# Fitting a nanobody to an SCP2 domain

A proline in a surface loop of the target sits ringed by aromatic side chains from the binder. The target is an SCP2 domain-containing protein from leotiomyceta, and the binder is a 122-residue nanobody.

Target sequence: MAAAQAKRIQANCKIIWGADCDYNLEIETDDHVNYTCHVQKDFGDSYGPPLTMTSLCRTSEVAWAELDRMLGLWATQVKRGTPMTKDERLEIFGGPRGEHKKLLNTFMEYEERMGAKPT

Starting nanobody: QVQLQESGGGLVQPGGSLRLSCAASGFPFGLYFMSWVRQAPGEGREWVSYIDGITGFTYYARSVKGRFTIARDNVKNTLYLLMDSLKSDDTAVYYCAREDNGGYGPNPSWHWGQGTQVTVSS

Predicted complex (target, then binder):
Amino acid sequence: MAAAQAKRIQANCKIIWGADCDYNLEIETDDHVNYTCHVQKDFGDSYGPPLTMTSLCRTSEVAWAELDRMLGLWATQVKRGTPMTKDERLEIFGGPRGEHKKLLNTFMEYEERMGAKPT
Amino acid sequence: QVQLQESGGGLVQPGGSLRLSCAASGFPFGLYFMSWVRQAPGEGREWVSYIDGITGFTYYARSVKGRFTIARDNVKNTLYLLMDSLKSDDTAVYYCAREDNGGYGPNPSWHWGQGTQVTVSS
């Protein structure tokens, strides 16, 4: 991952989740076929819960670029100061080419029908 | 009502194996990001493994990679953690957890099970 990209990702994490800590950025692979990037708060001697991850990407470079894309859009949404819209959620989390938007729509429709909040 | 109930913990010798189960109800199990989290006495929580509801991709913490396997059975609505080559450092309460936005939304929020104790001792 390029130094400029790493700095931008870290800055966007601080916009989204707070500037009082650093963020652990890891890339994982499934037998070098698929790659995903993960974000957690870095507390020094431990990590927080997974805050987000990318969808499956074909290379490590694509996975880092996808994380950068997601977090850039998300940071912009946070700076706007209003709740994330359905369209924004689909763009941020729908995958690099939108390949997961349909399933994500299905999940959001289930949330609406149930009126449920996490408990 | 969302319910998560862990089982399968116990006392095992180093090098041994255990299979943890998490019975889930009250939600469409196969759509949700699910995880196993452990907490040793006096320590913070560690996300040891998770499985993405949308893609099926699995993640393992470095401390358990190659030894633990996460799996799920969407017919039985059950999440599993298969633990092999157990070490004393694996001693902890193990929790099943559901990410309440399906893993794809702002401000992650978790619904927790009650936990099951795993003790690795000679």

Every structure and change in binding here comes from computation, with nothing measured. Numbering is sequential along each chain and follows no antibody scheme. Residues belong to the binder unless marked as the target's. Each design is compared with the parent sequence, meaning the best so far.

## CDR2 and the target's strands and helix

Can you work out how F57Y/G102V affects recognition of the target?

Result: Predicted recognition suffers. In the parent sequence, Phe57 of CDR2 lies across target Glu28, Thr29, Asp30, Thr36 and Leu56, while Gly102 of CDR3 grazes target Phe107. The variant cannot be placed reliably, so contacts offer no explanation.

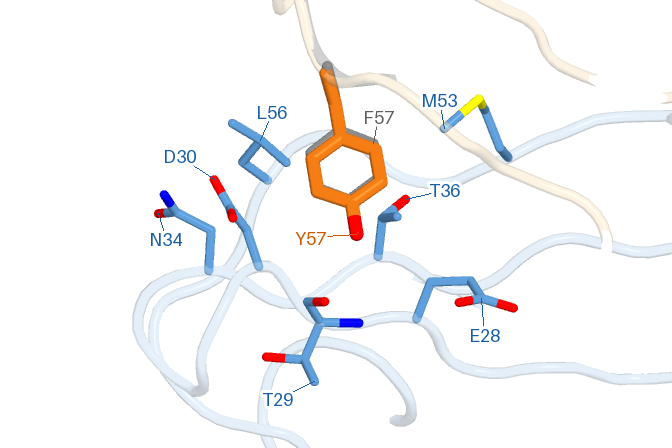
F57Y near target Glu28, Thr36 and Leu56, with the old side chain gray, the new one orange and target residues blue. Dashes in these pictures mark polar contacts in a single prediction; some don't hold up in repeat predictions, and the text doesn't count them.

Following I54F, how does the binder compare with the parent sequence?

Result: It is predicted to bind better. Ile54 in CDR2 meets target His100 and Leu103. Phenylalanine keeps both and adds target Leu104 and Phe107, so the larger ring probably covers more of this hydrophobic helix face. I54F is carried forward.

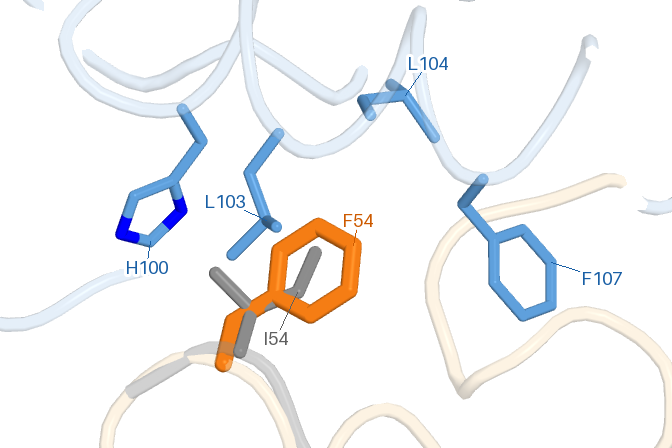
I54F beside target His100, Leu103, Leu104 and Phe107.

## Around the target's proline loop

What is the binding outcome of W110F?

Result: A large predicted reduction. Trp110 in CDR3 rests against target Pro50, whereas phenylalanine finds no lasting contact. Aromatic faces stack well on proline, and the smaller ring may fall short of it.

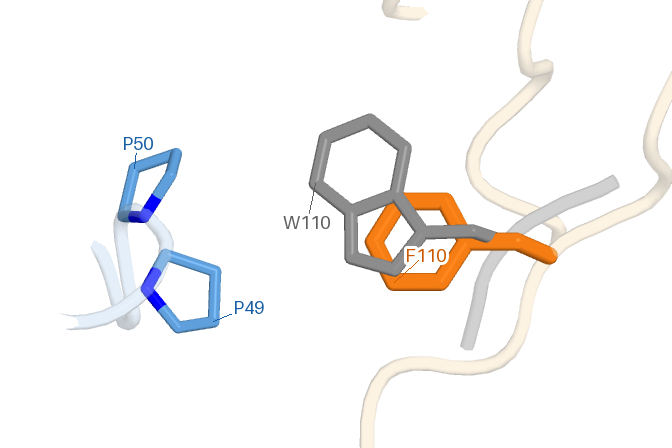
W110F beside target Pro49 and Pro50.

True or false: would Y59H/P108F cost the binder some binding?

Result: True, much predicted binding is lost. Tyr59 in CDR2 touches target Glu28 and His38, but histidine keeps only the glutamate. In CDR3, position 108 trades target Leu51 for target Pro50, Thr52 and Met53. Phe54 and Tyr104 also lose some packing, though neither mutation can be singled out as the cause.

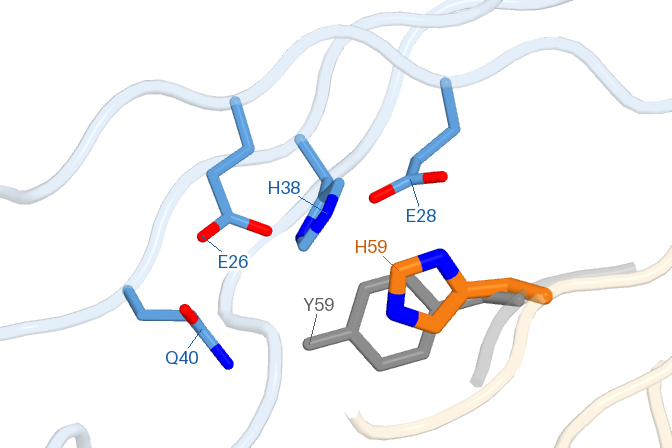
Y59H with target Glu26, Glu28, His38 and Gln40.

Might Y59Q/Y104W make this a weaker binder?

Result: Yes, far weaker in the prediction. The mutations replace Tyr59, on target Glu28 and His38, and Tyr104 of CDR3, which touches target Phe93 and has a backbone hydrogen bond to target Arg89. No trustworthy pose emerges to show what the replacements do.

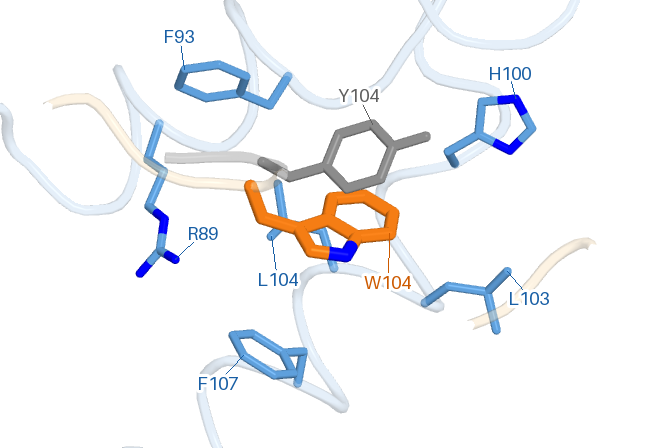
Y104W with target Arg89, Phe93 and Leu104.

How does F33I/Y50Q affect recognition of the target?

Result: Predicted recognition suffers badly. Phe33 in CDR1 and Tyr50 in CDR2 both cover target Pro50 and Met53, and Tyr50 hydrogen-bonds to target His38. Ile33 holds no stable contact, Gln50 only brushes the methionine, and the binder shifts. Removing both rings may leave this loop poorly supported.

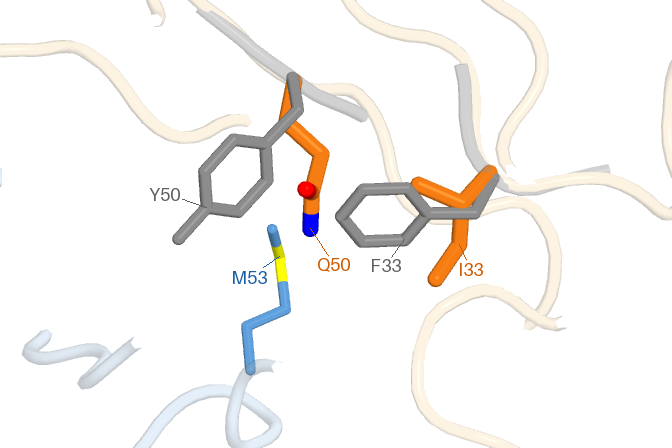
F33I/Y50Q near target Met53, with the old binder laid onto the new pose.

Following E99Y, how does binding compare with that of the parent sequence?

Result: It is predicted to be worse. Glu99 in CDR3 has no consistent partner, while tyrosine hydrogen-bonds to the backbone of target Leu51. This contact does not explain the decline, but it shows that an added bond need not help.

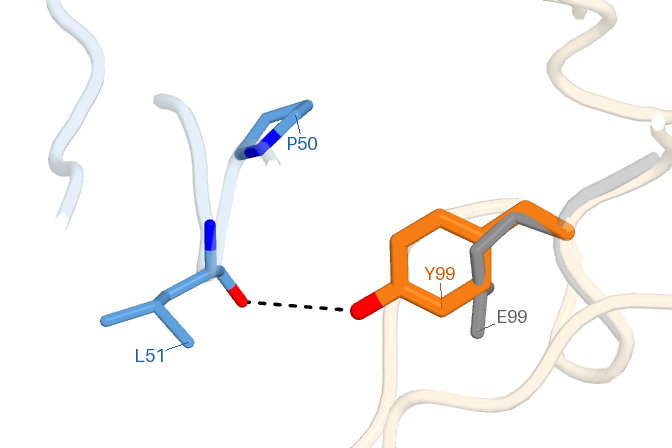
E99Y beside target Pro50 and Leu51.

## CDR3 and its neighbours

What does Y104F do to binding?

Result: A large computed reduction. The backbone bond to target Arg89 survives, but the ring moves from target Phe93 to target Leu104, which Phe54 stops touching. The tyrosine hydroxyl may help orient the ring, although no specific partner for it is evident.

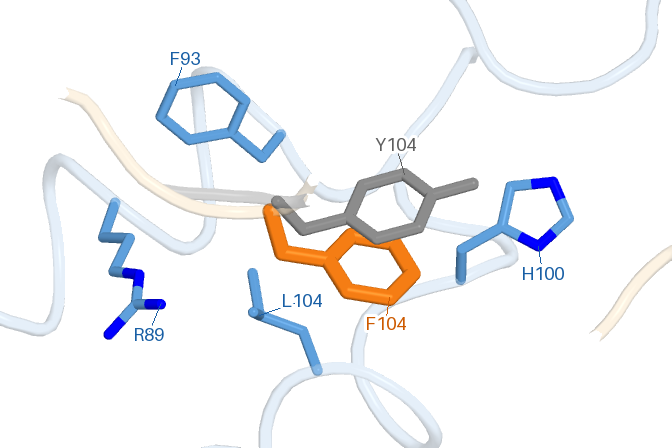
Y104F among target Arg89, Phe93, His100 and Leu104.

True or false: would Y50S/N101D cost the binder some binding?

Result: False; predicted binding rises greatly. Ser50 gives up the tyrosine's bond to target His38 and only skims target Pro50, while Asp101 in CDR3 keeps the backbone bond to target Arg89. Elsewhere, framework Trp47 gains target Gly48, Tyr59 gains target Pro50, and Tyr104 gains target Met53. A smaller residue at 50 may let these rings settle closer, but the mutations are not tested separately. Both are carried forward.

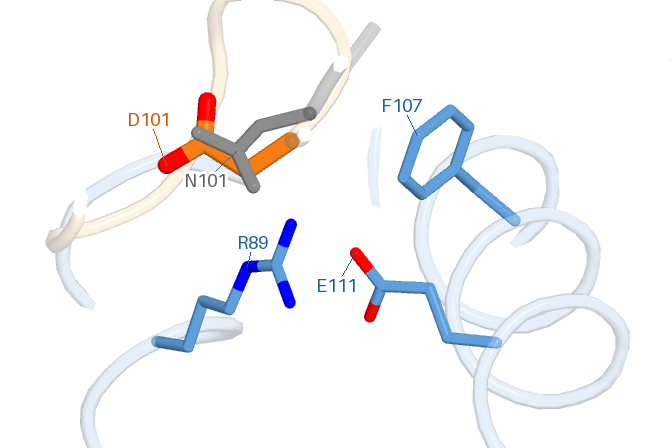
N101D with target Arg89, Phe107 and Glu111.

Might E99Y weaken this new parent sequence?

Result: Not weaker, just about equivalent in the prediction. Where Glu99 lacks a partner, tyrosine now bonds to the backbone of target Pro50. The packing just gained by Tyr59 and Tyr104 disappears, perhaps cancelling any benefit. Glu99 stays.

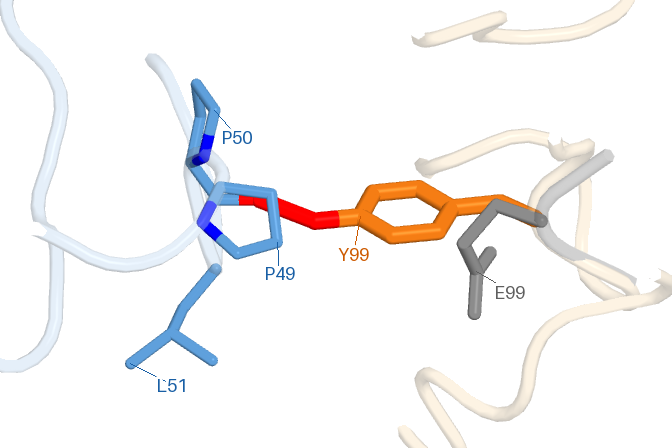
E99Y beside target Pro49, Pro50 and Leu51.

## The target's helical face

Can you judge the effect of F54I on recognition?

Result: Modelled recognition suffers sharply. Phe54 spans target His100, Leu103 and Leu104, while isoleucine reaches only target Leu103. This reversal supports the idea that the patch needs a broad ring.

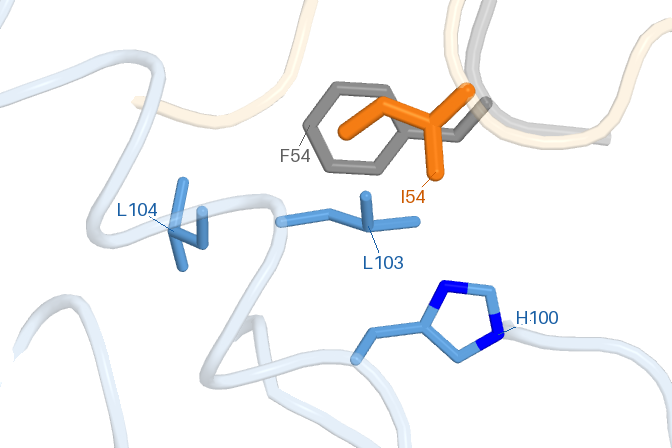
F54I beside target His100, Leu103 and Leu104.

Following F54G, how does the binder compare with the parent sequence?

Result: It is expected to bind far worse. Glycine has no side chain to reach the helix, and Tyr59 and Tyr104 lose packing too. Phe54 may therefore steady the interface beyond its own patch.

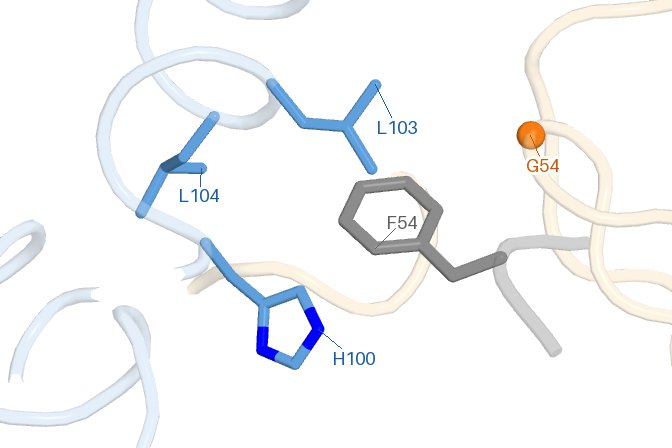
F54G beside target His100, Leu103 and Leu104.

What is the binding outcome of Y32V/D101W?

Result: A steep predicted reduction. Position 32 in CDR1 still touches target Phe107. Trp101 lies against target Arg89 and Phe107 but lacks the backbone bond to the arginine, and Phe54 loses target Leu104. The added bulk may disturb the fit, though Val32 could also contribute.

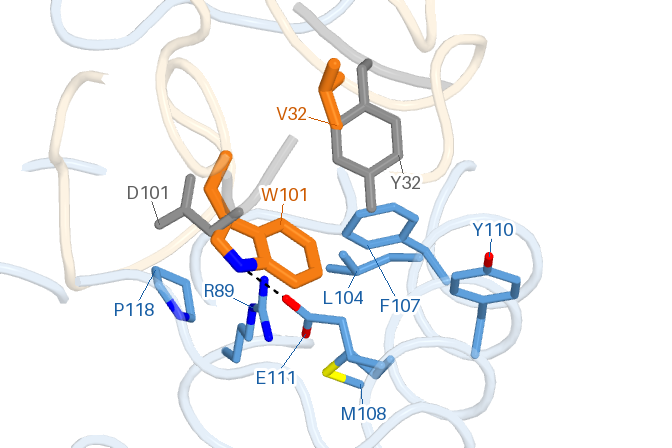
Y32V/D101W with target Arg89, Phe107 and Tyr110.

True or false: would Y32A/F54Y cost the binder some binding?

Result: True, and the predicted loss is large. Ala32 lets go of target Phe107. Tyr54 hydrogen-bonds to target His100, but its packing shrinks to target Leu103. Even with a new salt bridge from Arg98 to target Glu111, the polar gains apparently cannot replace the lost hydrophobic contact.

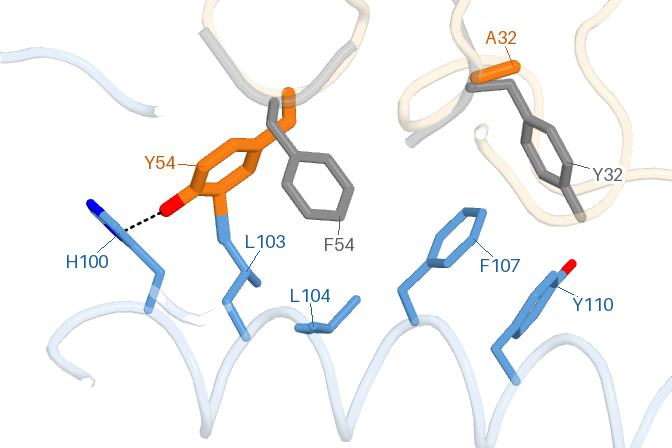
Y32A/F54Y with target His100, Leu103 and Phe107.

## Across the target's loops and helices

Might G103S make this a weaker binder?

Result: Yes, much weaker by prediction. Gly103 in CDR3 lightly touches target Thr52 and Met53, and the serine variant has no dependable pose. Glycine permits tight turns and close approaches, but that explanation remains a guess.

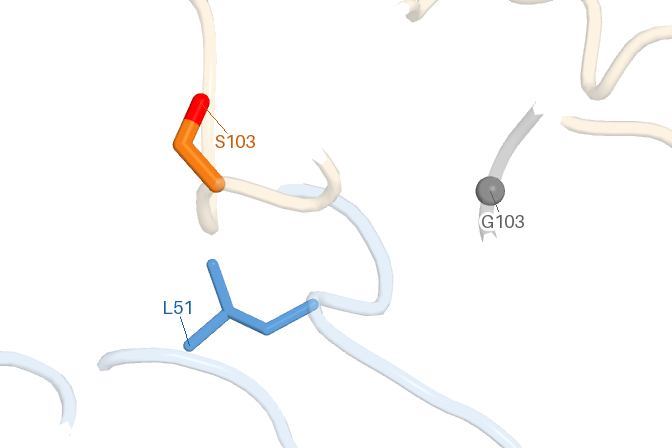
G103S near target Leu51, with the variant laid onto the earlier design's pose.

How does S50Y/F54D affect recognition of the target?

Result: Predicted recognition suffers heavily. Tyr50 presses on target Pro50 again, while Asp54 retains only target Leu103. The binder shifts, losing several packing contacts and bringing Asp101 near the like-charged target Glu111. A carboxylate probably suits the leucine patch poorly, although the restored tyrosine may share the blame.

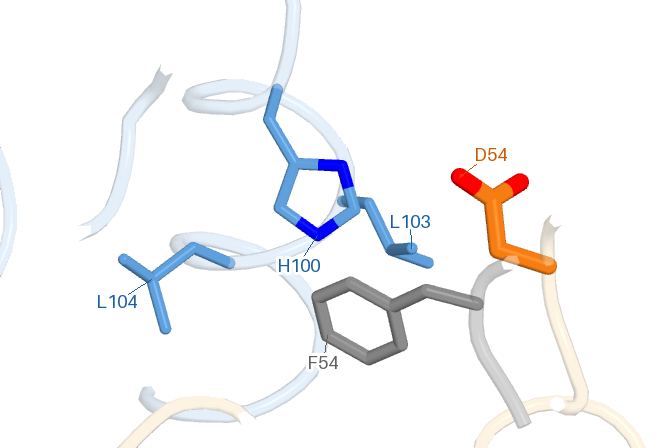
F54D beside target His100, Leu103 and Leu104.

Following D101K, how does the binder compare with the parent sequence?

Result: It is predicted to bind better. Both residues make the backbone bond to target Arg89, so the contacts do not explain the gain. Lysine may suit the nearby negative charge of target Glu111, though no salt bridge appears. D101K is carried forward.

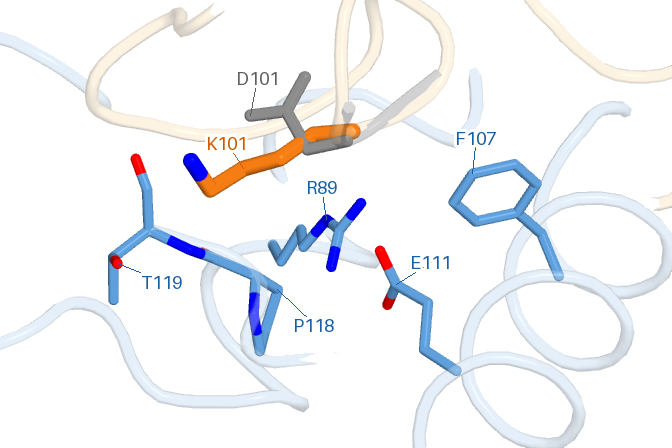
D101K with target Arg89, Phe107 and Glu111.

What does F33V/P106W do to binding?

Result: A large predicted reduction. Phe33 covers target Pro50 and Met53, and Pro106 in CDR3 meets target Met84. The variant's placement is uncertain, so the lost ring and the bulkier loop are both only possible causes.

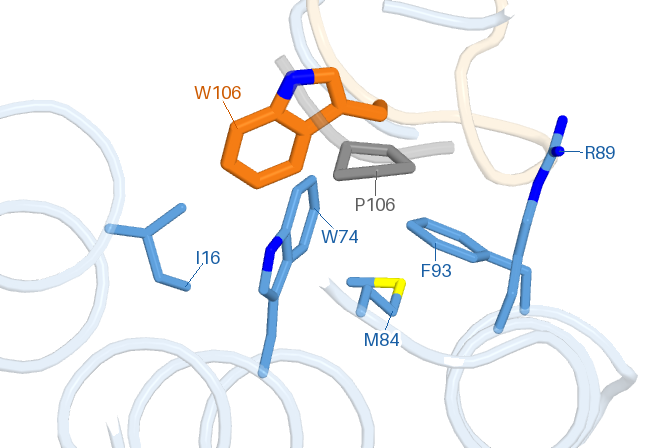
P106W near target Trp74, Met84 and Phe93, with the variant laid onto the earlier design's pose.

## The whole interface

The best design carries I54F/Y50S/N101K relative to the start. It is predicted to bind far better than the starting nanobody, with a confidently modelled interface.

Final sequence: QVQLQESGGGLVQPGGSLRLSCAASGFPFGLYFMSWVRQAPGEGREWVSSIDGFTGFTYYARSVKGRFTIARDNVKNTLYLLMDSLKSDDTAVYYCAREDKGGYGPNPSWHWGQGTQVTVSS

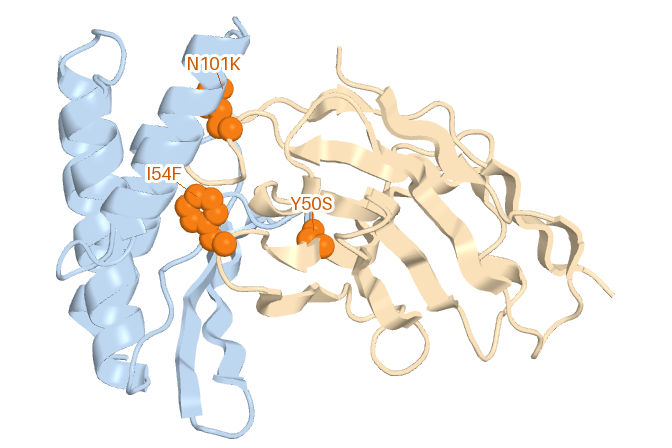
The final complex, with the target pale blue, the binder pale orange and side chains that differ from the start as orange spheres.

The predictions favor aromatic cover across the site. On the target's helical face, Phe54 has the clearest support, with Tyr32 alongside on target Phe107. Phe33, Trp47 and Trp110 surround the target's proline loop, while Phe57 and Tyr59 lie over its strands. Of these loop and strand positions, only Trp110 is tested alone, and it outperforms phenylalanine.

In CDR3, the predictions favor tyrosine at 104, glycine at 103, and a residue at 101 that preserves the backbone bond to target Arg89, with lysine preferred to aspartate. They also favor a small serine at 50 in CDR2, on the evidence of paired mutations.

They argue against shrinking the side chains at 54 and 110, removing the hydroxyl at 104, or trading established packing for an extra hydrogen bond.